# Side-chain replacements in an antibody Fv modelled against a P-II nitrogen regulator

The target is a P-II family nitrogen regulator from *Neptuniibacter*, and the sequence used may represent one domain of it.

Target sequence: MALKKVSAIVDEMRLNFIEDALIQSGVRGYTIHEVRGRGLYNDAYQQRELVNHTQVDVYTSEEQAEKIAELIMDTASQSGDSEGLVAILPVDGLYWMYDRKKATEDDFTFNEWGDDA

Starting Fv: VH: DVQLQESGPSLVKPSQTLSLTCSVTGDPLSVKGVSWIRKFPGNRLEYMGYVLDSGNTNYNPSLKSRISITRDTSKNQYYLDLNSVTTEDTATYYCANELFDYWGQGTLVTVSA VL: DIVLTQSPATLSVTPGNSVSLSCRASQSVKKVLHWYQQKSHESPRLLIKYASSLVSGIPSRFRGRGRGTRFRLSINSVETEDFGMYFCQQIYDYNFTFGGGTKLEIK

This is the structural model for those sequences.
Amino acid sequence: MALKKVSAIVDEMRLNFIEDALIQSGVRGYTIHEVRGRGLYNDAYQQRELVNHTQVDVYTSEEQAEKIAELIMDTASQSGDSEGLVAILPVDGLYWMYDRKKATEDDFTFNEWGDDA
Amino acid sequence: DVQLQESGPSLVKPSQTLSLTCSVTGDPLSVKGVSWIRKFPGNRLEYMGYVLDSGNTNYNPSLKSRISITRDTSKNQYYLDLNSVTTEDTATYYCANELFDYWGQGTLVTVSA
Amino acid sequence: DIVLTQSPATLSVTPGNSVSLSCRASQSVKKVLHWYQQKSHESPRLLIKYASSLVSGIPSRFRGRGRGTRFRLSINSVETEDFGMYFCQQIYDYNFTFGGGTKLEIK
């Protein structure tokens, strides 16, 4: 019974589609915040300024974490030019604020999208 | 209940700028951006571009030199300007929200001398 | 640009029969493809998101499937209200291209 945090850094221009895809798959809880960060570039000069990105965090079960990460990557993609990352982090314990109960894997829903052709 | 409605001229002369307005009513706070799409005679749909409420834009590369999409959040209105039109720009123009689940009724614009 | 090719261009069907419409992408769009219905004098209506997710309020006789470059929209037991144009659209790339459409008409 392991819980995970899926943490994604994505382009703001894709955020609404990512949220919609998560909701359509039954993920009801996620958090969004603006972040600044820096990537490495493959030219003679490194970019030294922080760049604004959007971070999306989803708490979920171990079983669903990889599927949610894949959903985010697929929804954030654009013809192979996508920037960003998705990390899956362990969560030692998670509690709901209102009832102070410890979360279990049954608290999390993910419905993979239908059949393939 | 979200409603989008296109407005503007139905006839534009070649070389002029086509200017359309998309007005959002009902629940305008639930709309986070607007896309413009057009349907040519012969039923071909073309995505033109969008603007998010943040002001960020994305344009179809084939239109990028001629298109501008802007918004006025205080009026819940979004604007399409297409410069230097030709008869090939004759189409029904739609606005839709950022997720494409709400569309306006469309407005036919004819480009003719 | 990602080109979406829909086939057939026209599909004639007797109400009560089932049909399947094809959309083929020039490169993989994963599952990031939507299906629309457009009846005469109406705006497009979103039917299916992300290849297979049925939009709330759309009848369950509509079903989408596929991933990568090959997608299908099925309508089980076509009803008279289903006749019209059907379009696929990819959201995978920033240039959200549409297919050329399939006209579903009464046989």

The site comprises a mostly helical stretch from Asp11 to Gln24, a helix end and loop from Asp74 to Ser79, and the C-terminal loop around Trp113 and Asp116. Binder residues carry the prefix H: (heavy chain) or L: (light chain), target residues carry none, and numbering runs sequentially along each chain.

All structures and outcomes here are computed estimates of interface quality, untested by experiment. Each step modifies the parent sequence, the best design up to that point, and is compared with it.

## 1. H:Lys32Asn, H:Asn56Asp and H:Leu99Ile

These replacements leave the prediction about level, and the parent sequence stays. In CDR-H3, H:Ile99 covers Asn16, Phe17 and Asp20 as leucine does, while H:32 remains marginal. H:Asp56 exchanges a hydrogen bond to Glu12 for a like-charge approach, perhaps offset by a new bond between H:Glu98 and Asn16.

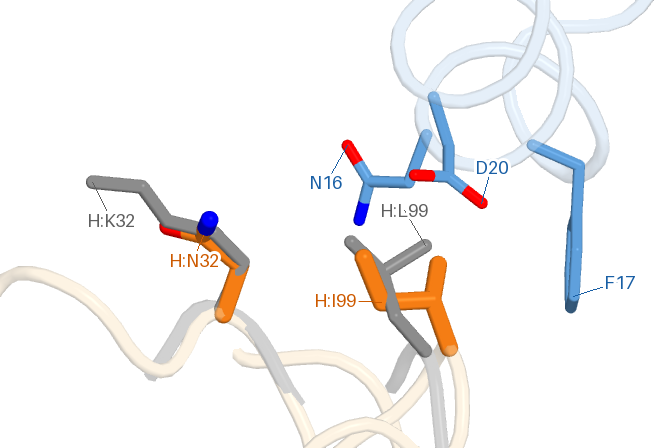
H:Leu99Ile and H:Lys32Asn near Asn16, Phe17 and Asp20, with old side chains gray, new ones orange and target residues blue. These views use one predicted model apiece and draw its polar contacts as dashes; the description keeps to bonds found in a majority of the models.

## 2. L:Lys49Asn and L:Ile91Pro

The variant comes out far behind in the prediction, with no reliable binding geometry. In the parent sequence, the framework residue L:Lys49 forms a salt bridge with Asp20, and L:Ile91 of CDR-L3 rests against Phe17 while its backbone hydrogen-bonds to Arg14. Asparagine removes the charge and proline constrains the backbone, so either could be responsible.

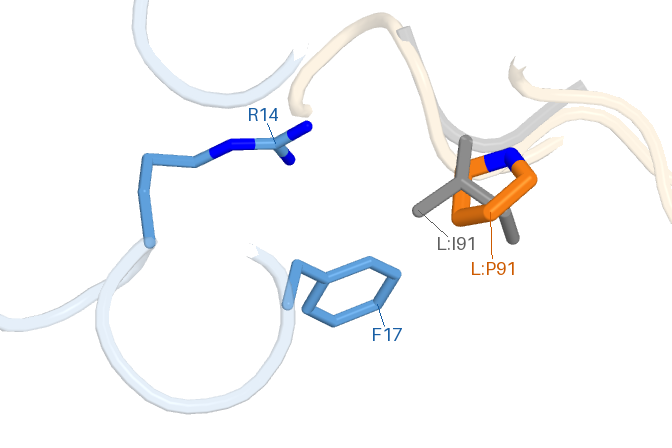
L:Ile91Pro beside Arg14 and Phe17.

## 3. H:Asn58Pro and L:Ser53Asn

The predicted effect is neutral, and neither replacement is kept. Both original residues only graze the target. H:Pro58 now lies against Met13 and L:Asn53 against Trp113, but L:Tyr94 loses contact with Arg14, which may cancel the benefit.

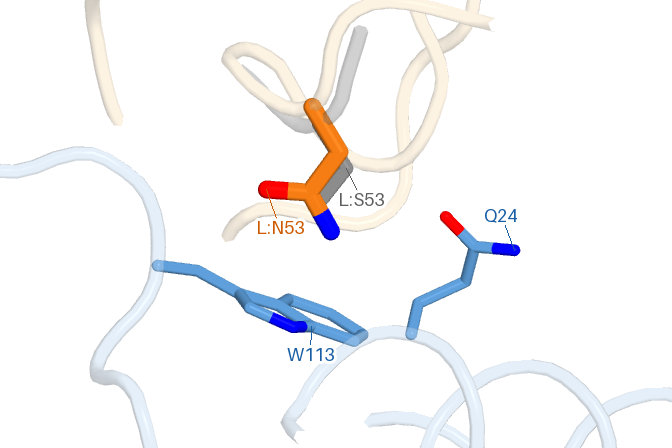
L:Ser53Asn with Gln24 and Trp113.

## 4. H:Asn56Ile, L:Val32Asn and L:Lys49Thr

Here the predicted effect is strongly negative, and the Fv cannot be placed with confidence. Isoleucine cannot reproduce the hydrogen bond from H:Asn56 to Glu12, nor threonine the salt bridge from L:Lys49 to Asp20. L:Val32 makes little contact to begin with, so the lost partners of these acids are the likelier explanation.

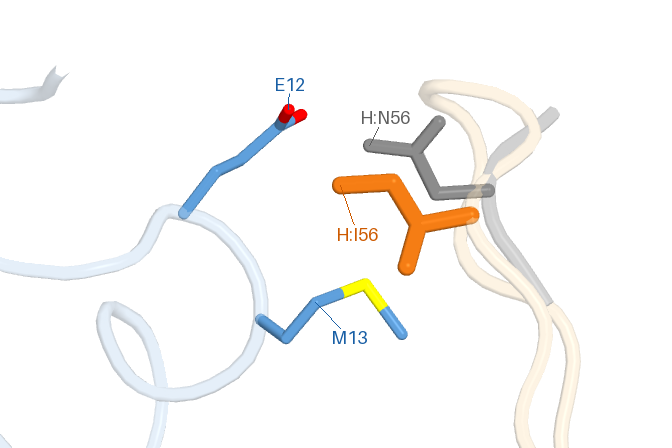
H:Asn56Ile near Glu12 and Met13, with the variant overlaid on the parent pose.

## 5. L:Tyr92Trp and L:Tyr94Arg

This CDR-L3 pair comes out behind in the prediction. L:Trp92 keeps Ser77 but trades Gln78 for Ser79. L:Tyr94 hydrogen-bonds to Asp11 and Gln78 and lies against Met13 and Arg14, whereas arginine gives all this up for a salt bridge with Asp81. H:Phe100 also leaves Phe17, and the new ion pair apparently cannot repay these losses.

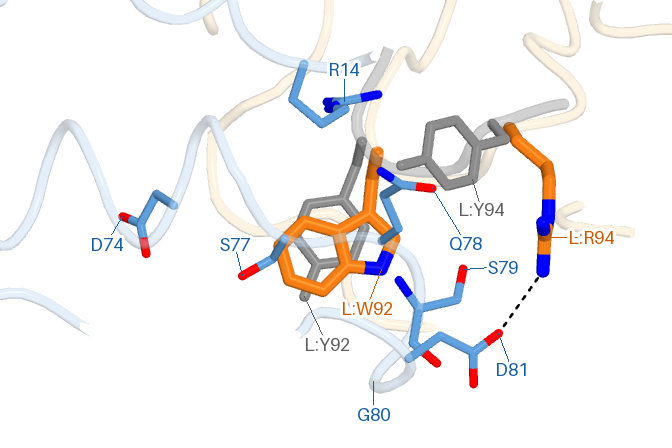
L:Tyr92Trp and L:Tyr94Arg with Arg14, Ser77, Gln78, Ser79 and Asp81.

## 6. L:Tyr50Ser and L:Ile91Leu

The predicted effect is negative. L:Leu91 preserves the contacts of isoleucine, which directs suspicion to CDR-L2. There, L:Ser50 still hydrogen-bonds to Asp20 and adds a backbone bond to Gln24, but it loses the tyrosine's bond to the Phe17 backbone and its coverage of Ala21 and Trp113. Several heavy-chain contacts also disappear.

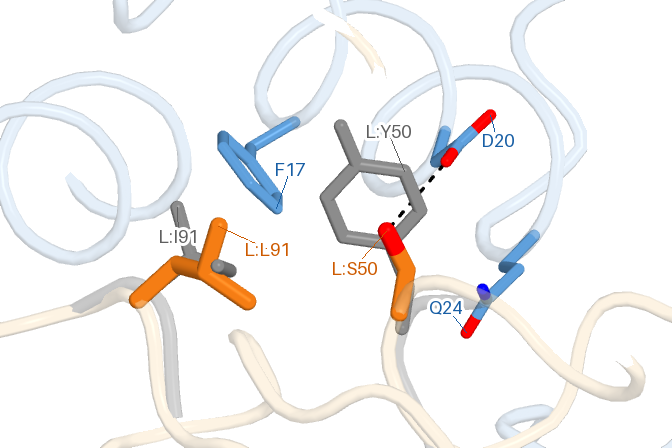
L:Tyr50Ser and L:Ile91Leu near Phe17, Asp20 and Gln24, with the old binder overlaid on the new pose.

## 7. H:Leu99Ser and L:Lys49Thr

In the prediction this pair falls far behind and yields no dependable complex. Serine is probably too small and polar to cover Asn16, Phe17 and Asp20 as H:Leu99 does. The L:Lys49 salt bridge is also removed, as in steps 2 and 4. The recurring loss suggests that the lysine matters, although it is never replaced alone.

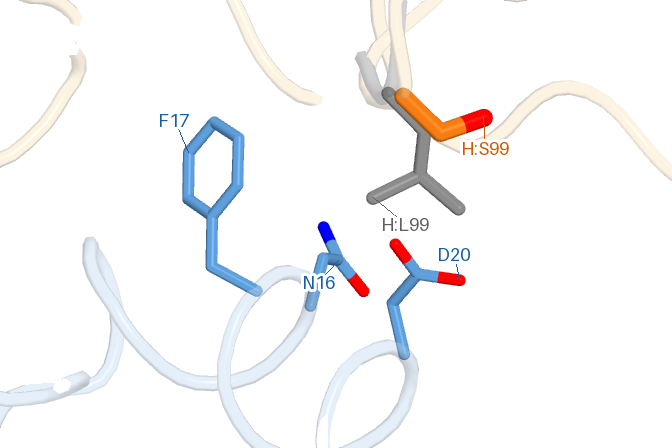
H:Leu99Ser beside Asn16, Phe17 and Asp20, with the variant overlaid on the parent pose.

## 8. H:Asn58Met and L:Tyr50Glu

A large negative effect is predicted, and the binding mode becomes uncertain. H:58 is peripheral and accepts proline in step 3. Glutamate at L:50 is the more plausible cause, since it removes the ring beside Trp113 and would put a negative charge next to Asp20.

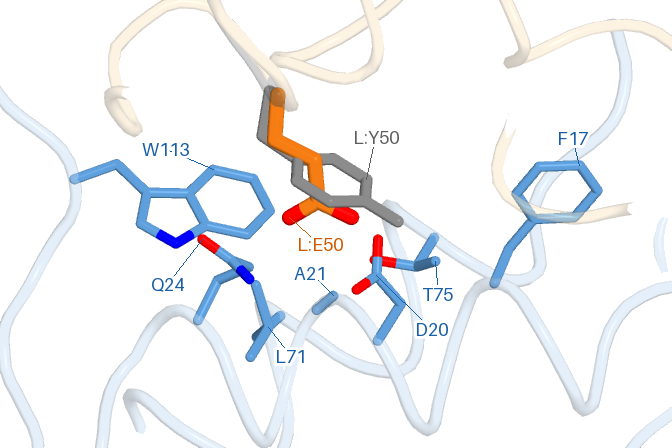
L:Tyr50Glu near Phe17, Asp20, Gln24 and Trp113, with the variant overlaid on the parent pose.

## 9. H:Asn58Ser and L:Asp93Trp

The variant trails the parent sequence in the prediction. H:Ser58 stays as distant from Met13 as asparagine. L:Trp93 turns glancing contact with Gln78 and Ser79 into close packing, but the adjacent L:Tyr94 loses Asp11 and Arg14, and H:Tyr50 loses its bond to the Met13 backbone. The bulky ring may gain surface at its neighbour's expense.

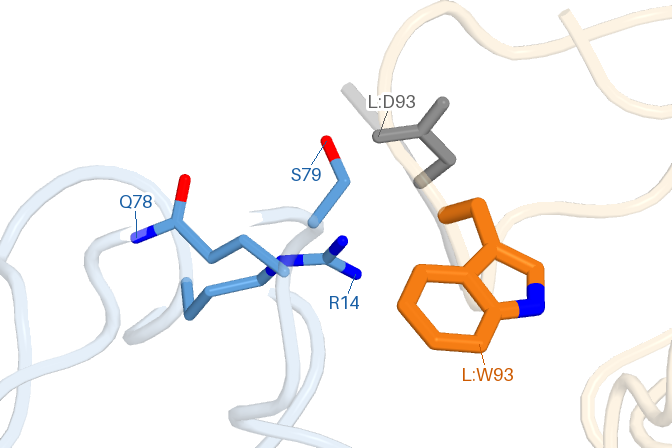
L:Asp93Trp with Arg14, Gln78 and Ser79.

## 10. H:Leu29Gly, L:Lys31Arg and L:Val32Asn

No clear change is predicted, so the parent sequence stands. H:29 makes no lasting target contact in either form. In CDR-L1, L:Arg31 swaps a bond to the Gly114 backbone for a salt bridge with Asp116, and L:Asn32 bonds to the Asp74 backbone. Losses elsewhere, including the bond from H:Asn56 to Glu12, appear to balance these gains.

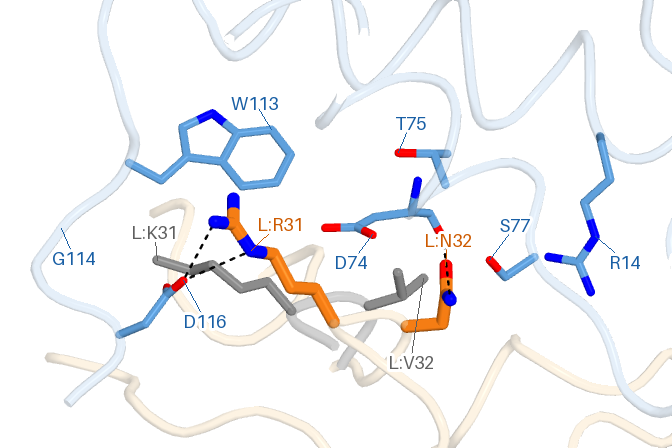
L:Lys31Arg and L:Val32Asn with Asp74, Gly114 and Asp116.

## 11. H:Tyr50Phe, H:Asn56Lys and L:Tyr92Asn

This combination comes out ahead in the prediction and becomes the parent sequence. In CDR-H2, H:Phe50 stays against Met13 without the hydroxyl bond to its backbone, and H:Lys56 replaces a hydrogen bond to Glu12 with a salt bridge. L:Asn92 gives up packing against Ser77 and Gln78 and bonds to Ser79, which L:Gln27 and L:Asp93 now also engage. Both charge complementarity and this polar network may contribute.

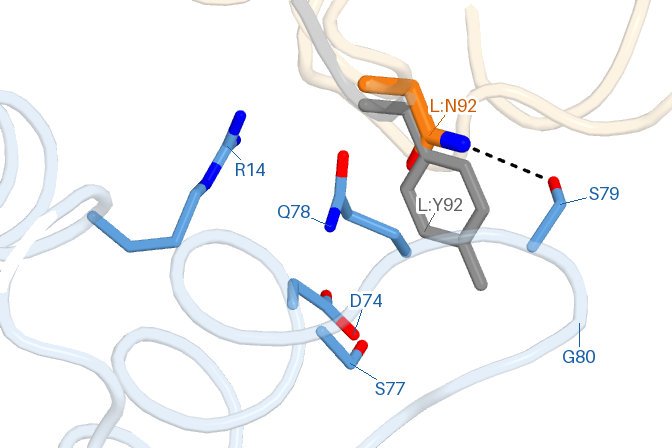
L:Tyr92Asn with Arg14, Ser77, Gln78 and Ser79.

## 12. L:Val32Leu and L:Ser53Ile

The predicted effect is positive, and both replacements are carried forward. The longer L:Leu32 reaches Thr75, where valine only skims Arg14 and Asp74. L:Ser53, which in this parent hydrogen-bonds to Gln24, gives way to an isoleucine nestled against Gln24 and Trp113. Added nonpolar contact plausibly outweighs that bond and the loss of L:Tyr50 contacts with Phe17 and Ala21.

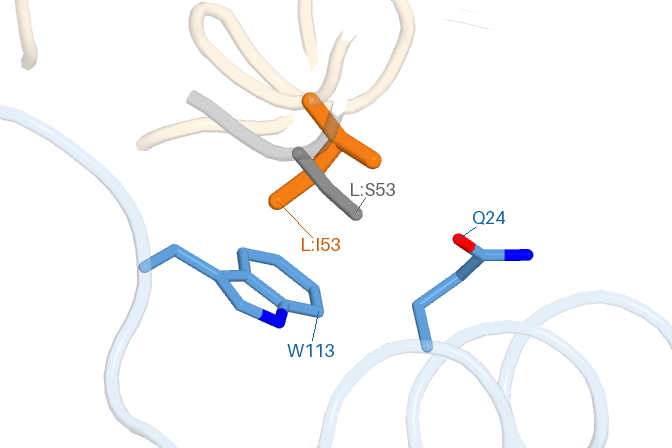
L:Ser53Ile with Gln24 and Trp113.

## 13. H:Lys56Ile, L:Gln27His and L:Tyr94His

The prediction puts this variant far behind, without a trustworthy orientation. Isoleucine removes the salt bridge to Glu12, while the histidines replace a hydrogen-bond partner of Ser79 and the tyrosine spanning Asp11, Met13, Arg14 and Gln78. H:Ile56 also features in step 4, but its share of the loss cannot be separated.

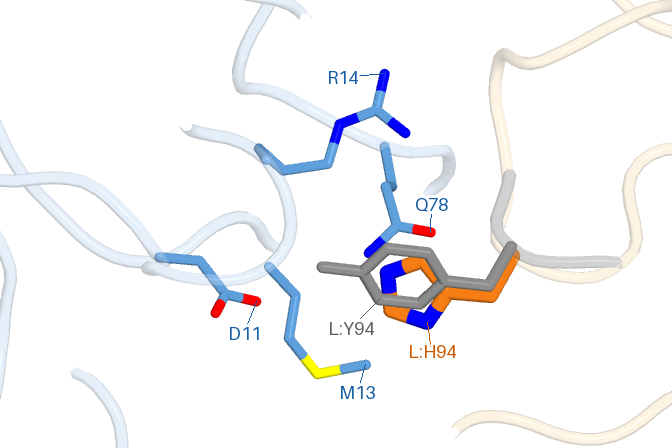
L:Tyr94His near Asp11, Met13, Arg14 and Gln78, with the variant overlaid on the parent pose.

## 14. L:Lys31Glu, L:Ser52Asn and L:Ile53Gly

The predicted effect is large and negative. L:Lys31 now touches Trp113 and forms a salt bridge with Asp116, whereas glutamate loses both and approaches the like-charged Asp74. L:Gly53 abandons the packing against Gln24 and Trp113, L:52 remains marginal, and L:Asp93 disengages from Ser79. Repulsion and lost packing probably act together.

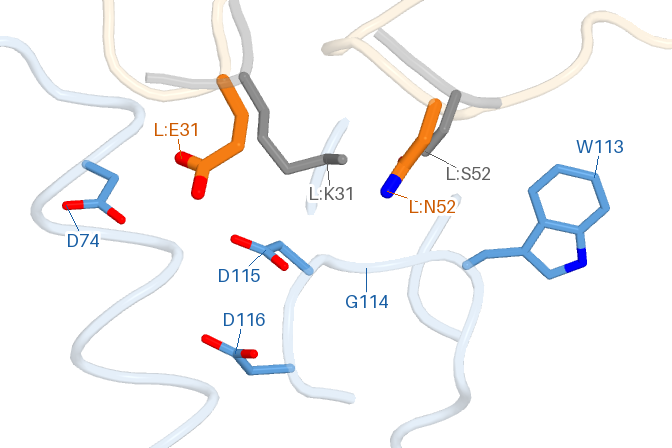
L:Lys31Glu and L:Ser52Asn with Asp74, Trp113, Gly114 and Asp116.

## 15. H:Thr57Val and L:Tyr94Asp

The pair comes out ahead in the prediction and enters the parent sequence. H:57 hardly meets Met13 in either form. L:Asp94 surrenders the tyrosine's contacts with Asp11 and Met13 but forms a salt bridge with Arg14 and adds a side-chain bond to Gln78. L:Lys30 also gains bonds to the Asp74 and Ser77 backbones. Together with step 5, this suggests that negative charge suits L:94 better than positive.

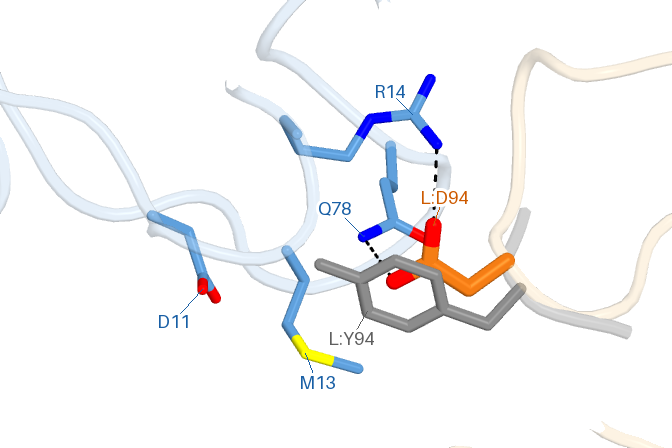
L:Tyr94Asp with Asp11, Met13, Arg14 and Gln78.

## 16. L:Leu32Glu, L:Tyr50His and L:Ser52Pro

These replacements come out far behind in the prediction and are discarded. L:Glu32 still touches Thr75, and L:His50 retains Trp113 and the Asp20 hydrogen bond, though with less packing. L:Pro52 exchanges a bond to the Gly114 backbone for contact with Trp113. L:Lys30 loses its new bonds, possibly because of the added acid nearby, but these modest shifts only partly explain so large a drop.

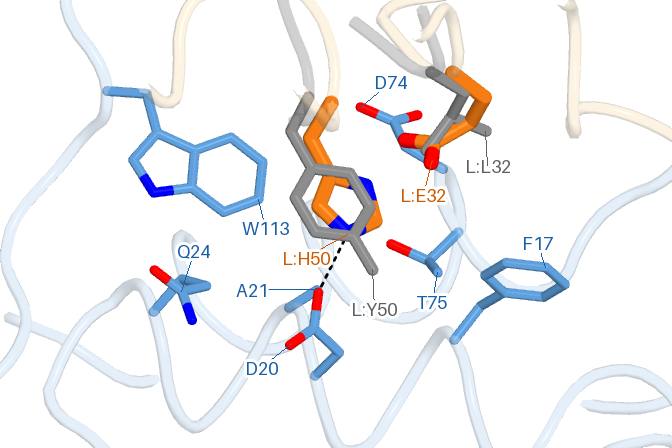
L:Tyr50His and L:Leu32Glu with Asp20, Asp74, Thr75 and Trp113.

## The resulting design

The best design is that of step 15, which combines H:Tyr50Phe, H:Asn56Lys, H:Thr57Val, L:Val32Leu, L:Ser53Ile, L:Tyr92Asn and L:Tyr94Asp. Its interface is predicted with confidence, and it comes out far ahead of the starting Fv.

Final Fv: VH: DVQLQESGPSLVKPSQTLSLTCSVTGDPLSVKGVSWIRKFPGNRLEYMGFVLDSGKVNYNPSLKSRISITRDTSKNQYYLDLNSVTTEDTATYYCANELFDYWGQGTLVTVSA VL: DIVLTQSPATLSVTPGNSVSLSCRASQSVKKLLHWYQQKSHESPRLLIKYASILVSGIPSRFRGRGRGTRFRLSINSVETEDFGMYFCQQINDDNFTFGGGTKLEIK

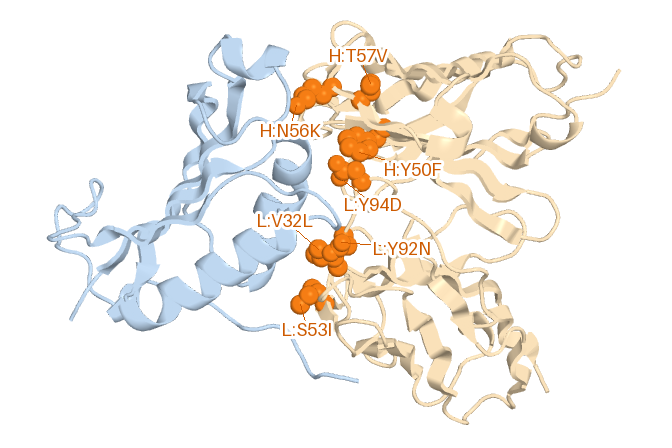
The final complex, with the target pale blue, the binder pale orange and side chains that differ from the start as orange spheres.

## What the target asks of a binder

The predictions favor nonpolar cover for Met13 and Phe17, supplied by H:Phe50, H:Leu52, H:Leu99, H:Phe100, L:Ile91 and L:Phe96. They also favor tyrosine at L:50, between Asp20 and Trp113, and sizeable aliphatic side chains at L:53 and L:32, against Trp113 and Thr75 respectively.

Around these contacts, the favored charges complement the target: L:Lys49 for Asp20, L:Asp94 for Arg14, and basic residues at L:30, L:31 and L:67 along the acidic surface from Asp74 to Asp116. Lysine is also favored at H:56, although its salt bridge with Glu12 is absent from the final model. Compact polar residues at L:92 to L:94 suit Arg14 and the Gln78–Ser79 loop.

The predictions argue against removing L:Lys49, shrinking L:50, L:53 or H:99, placing glutamate at L:31, L:32 or L:50, and introducing isoleucine at H:56 or tryptophan at L:92 or L:93. Because every step combines replacements, each of these single-position preferences remains an inference.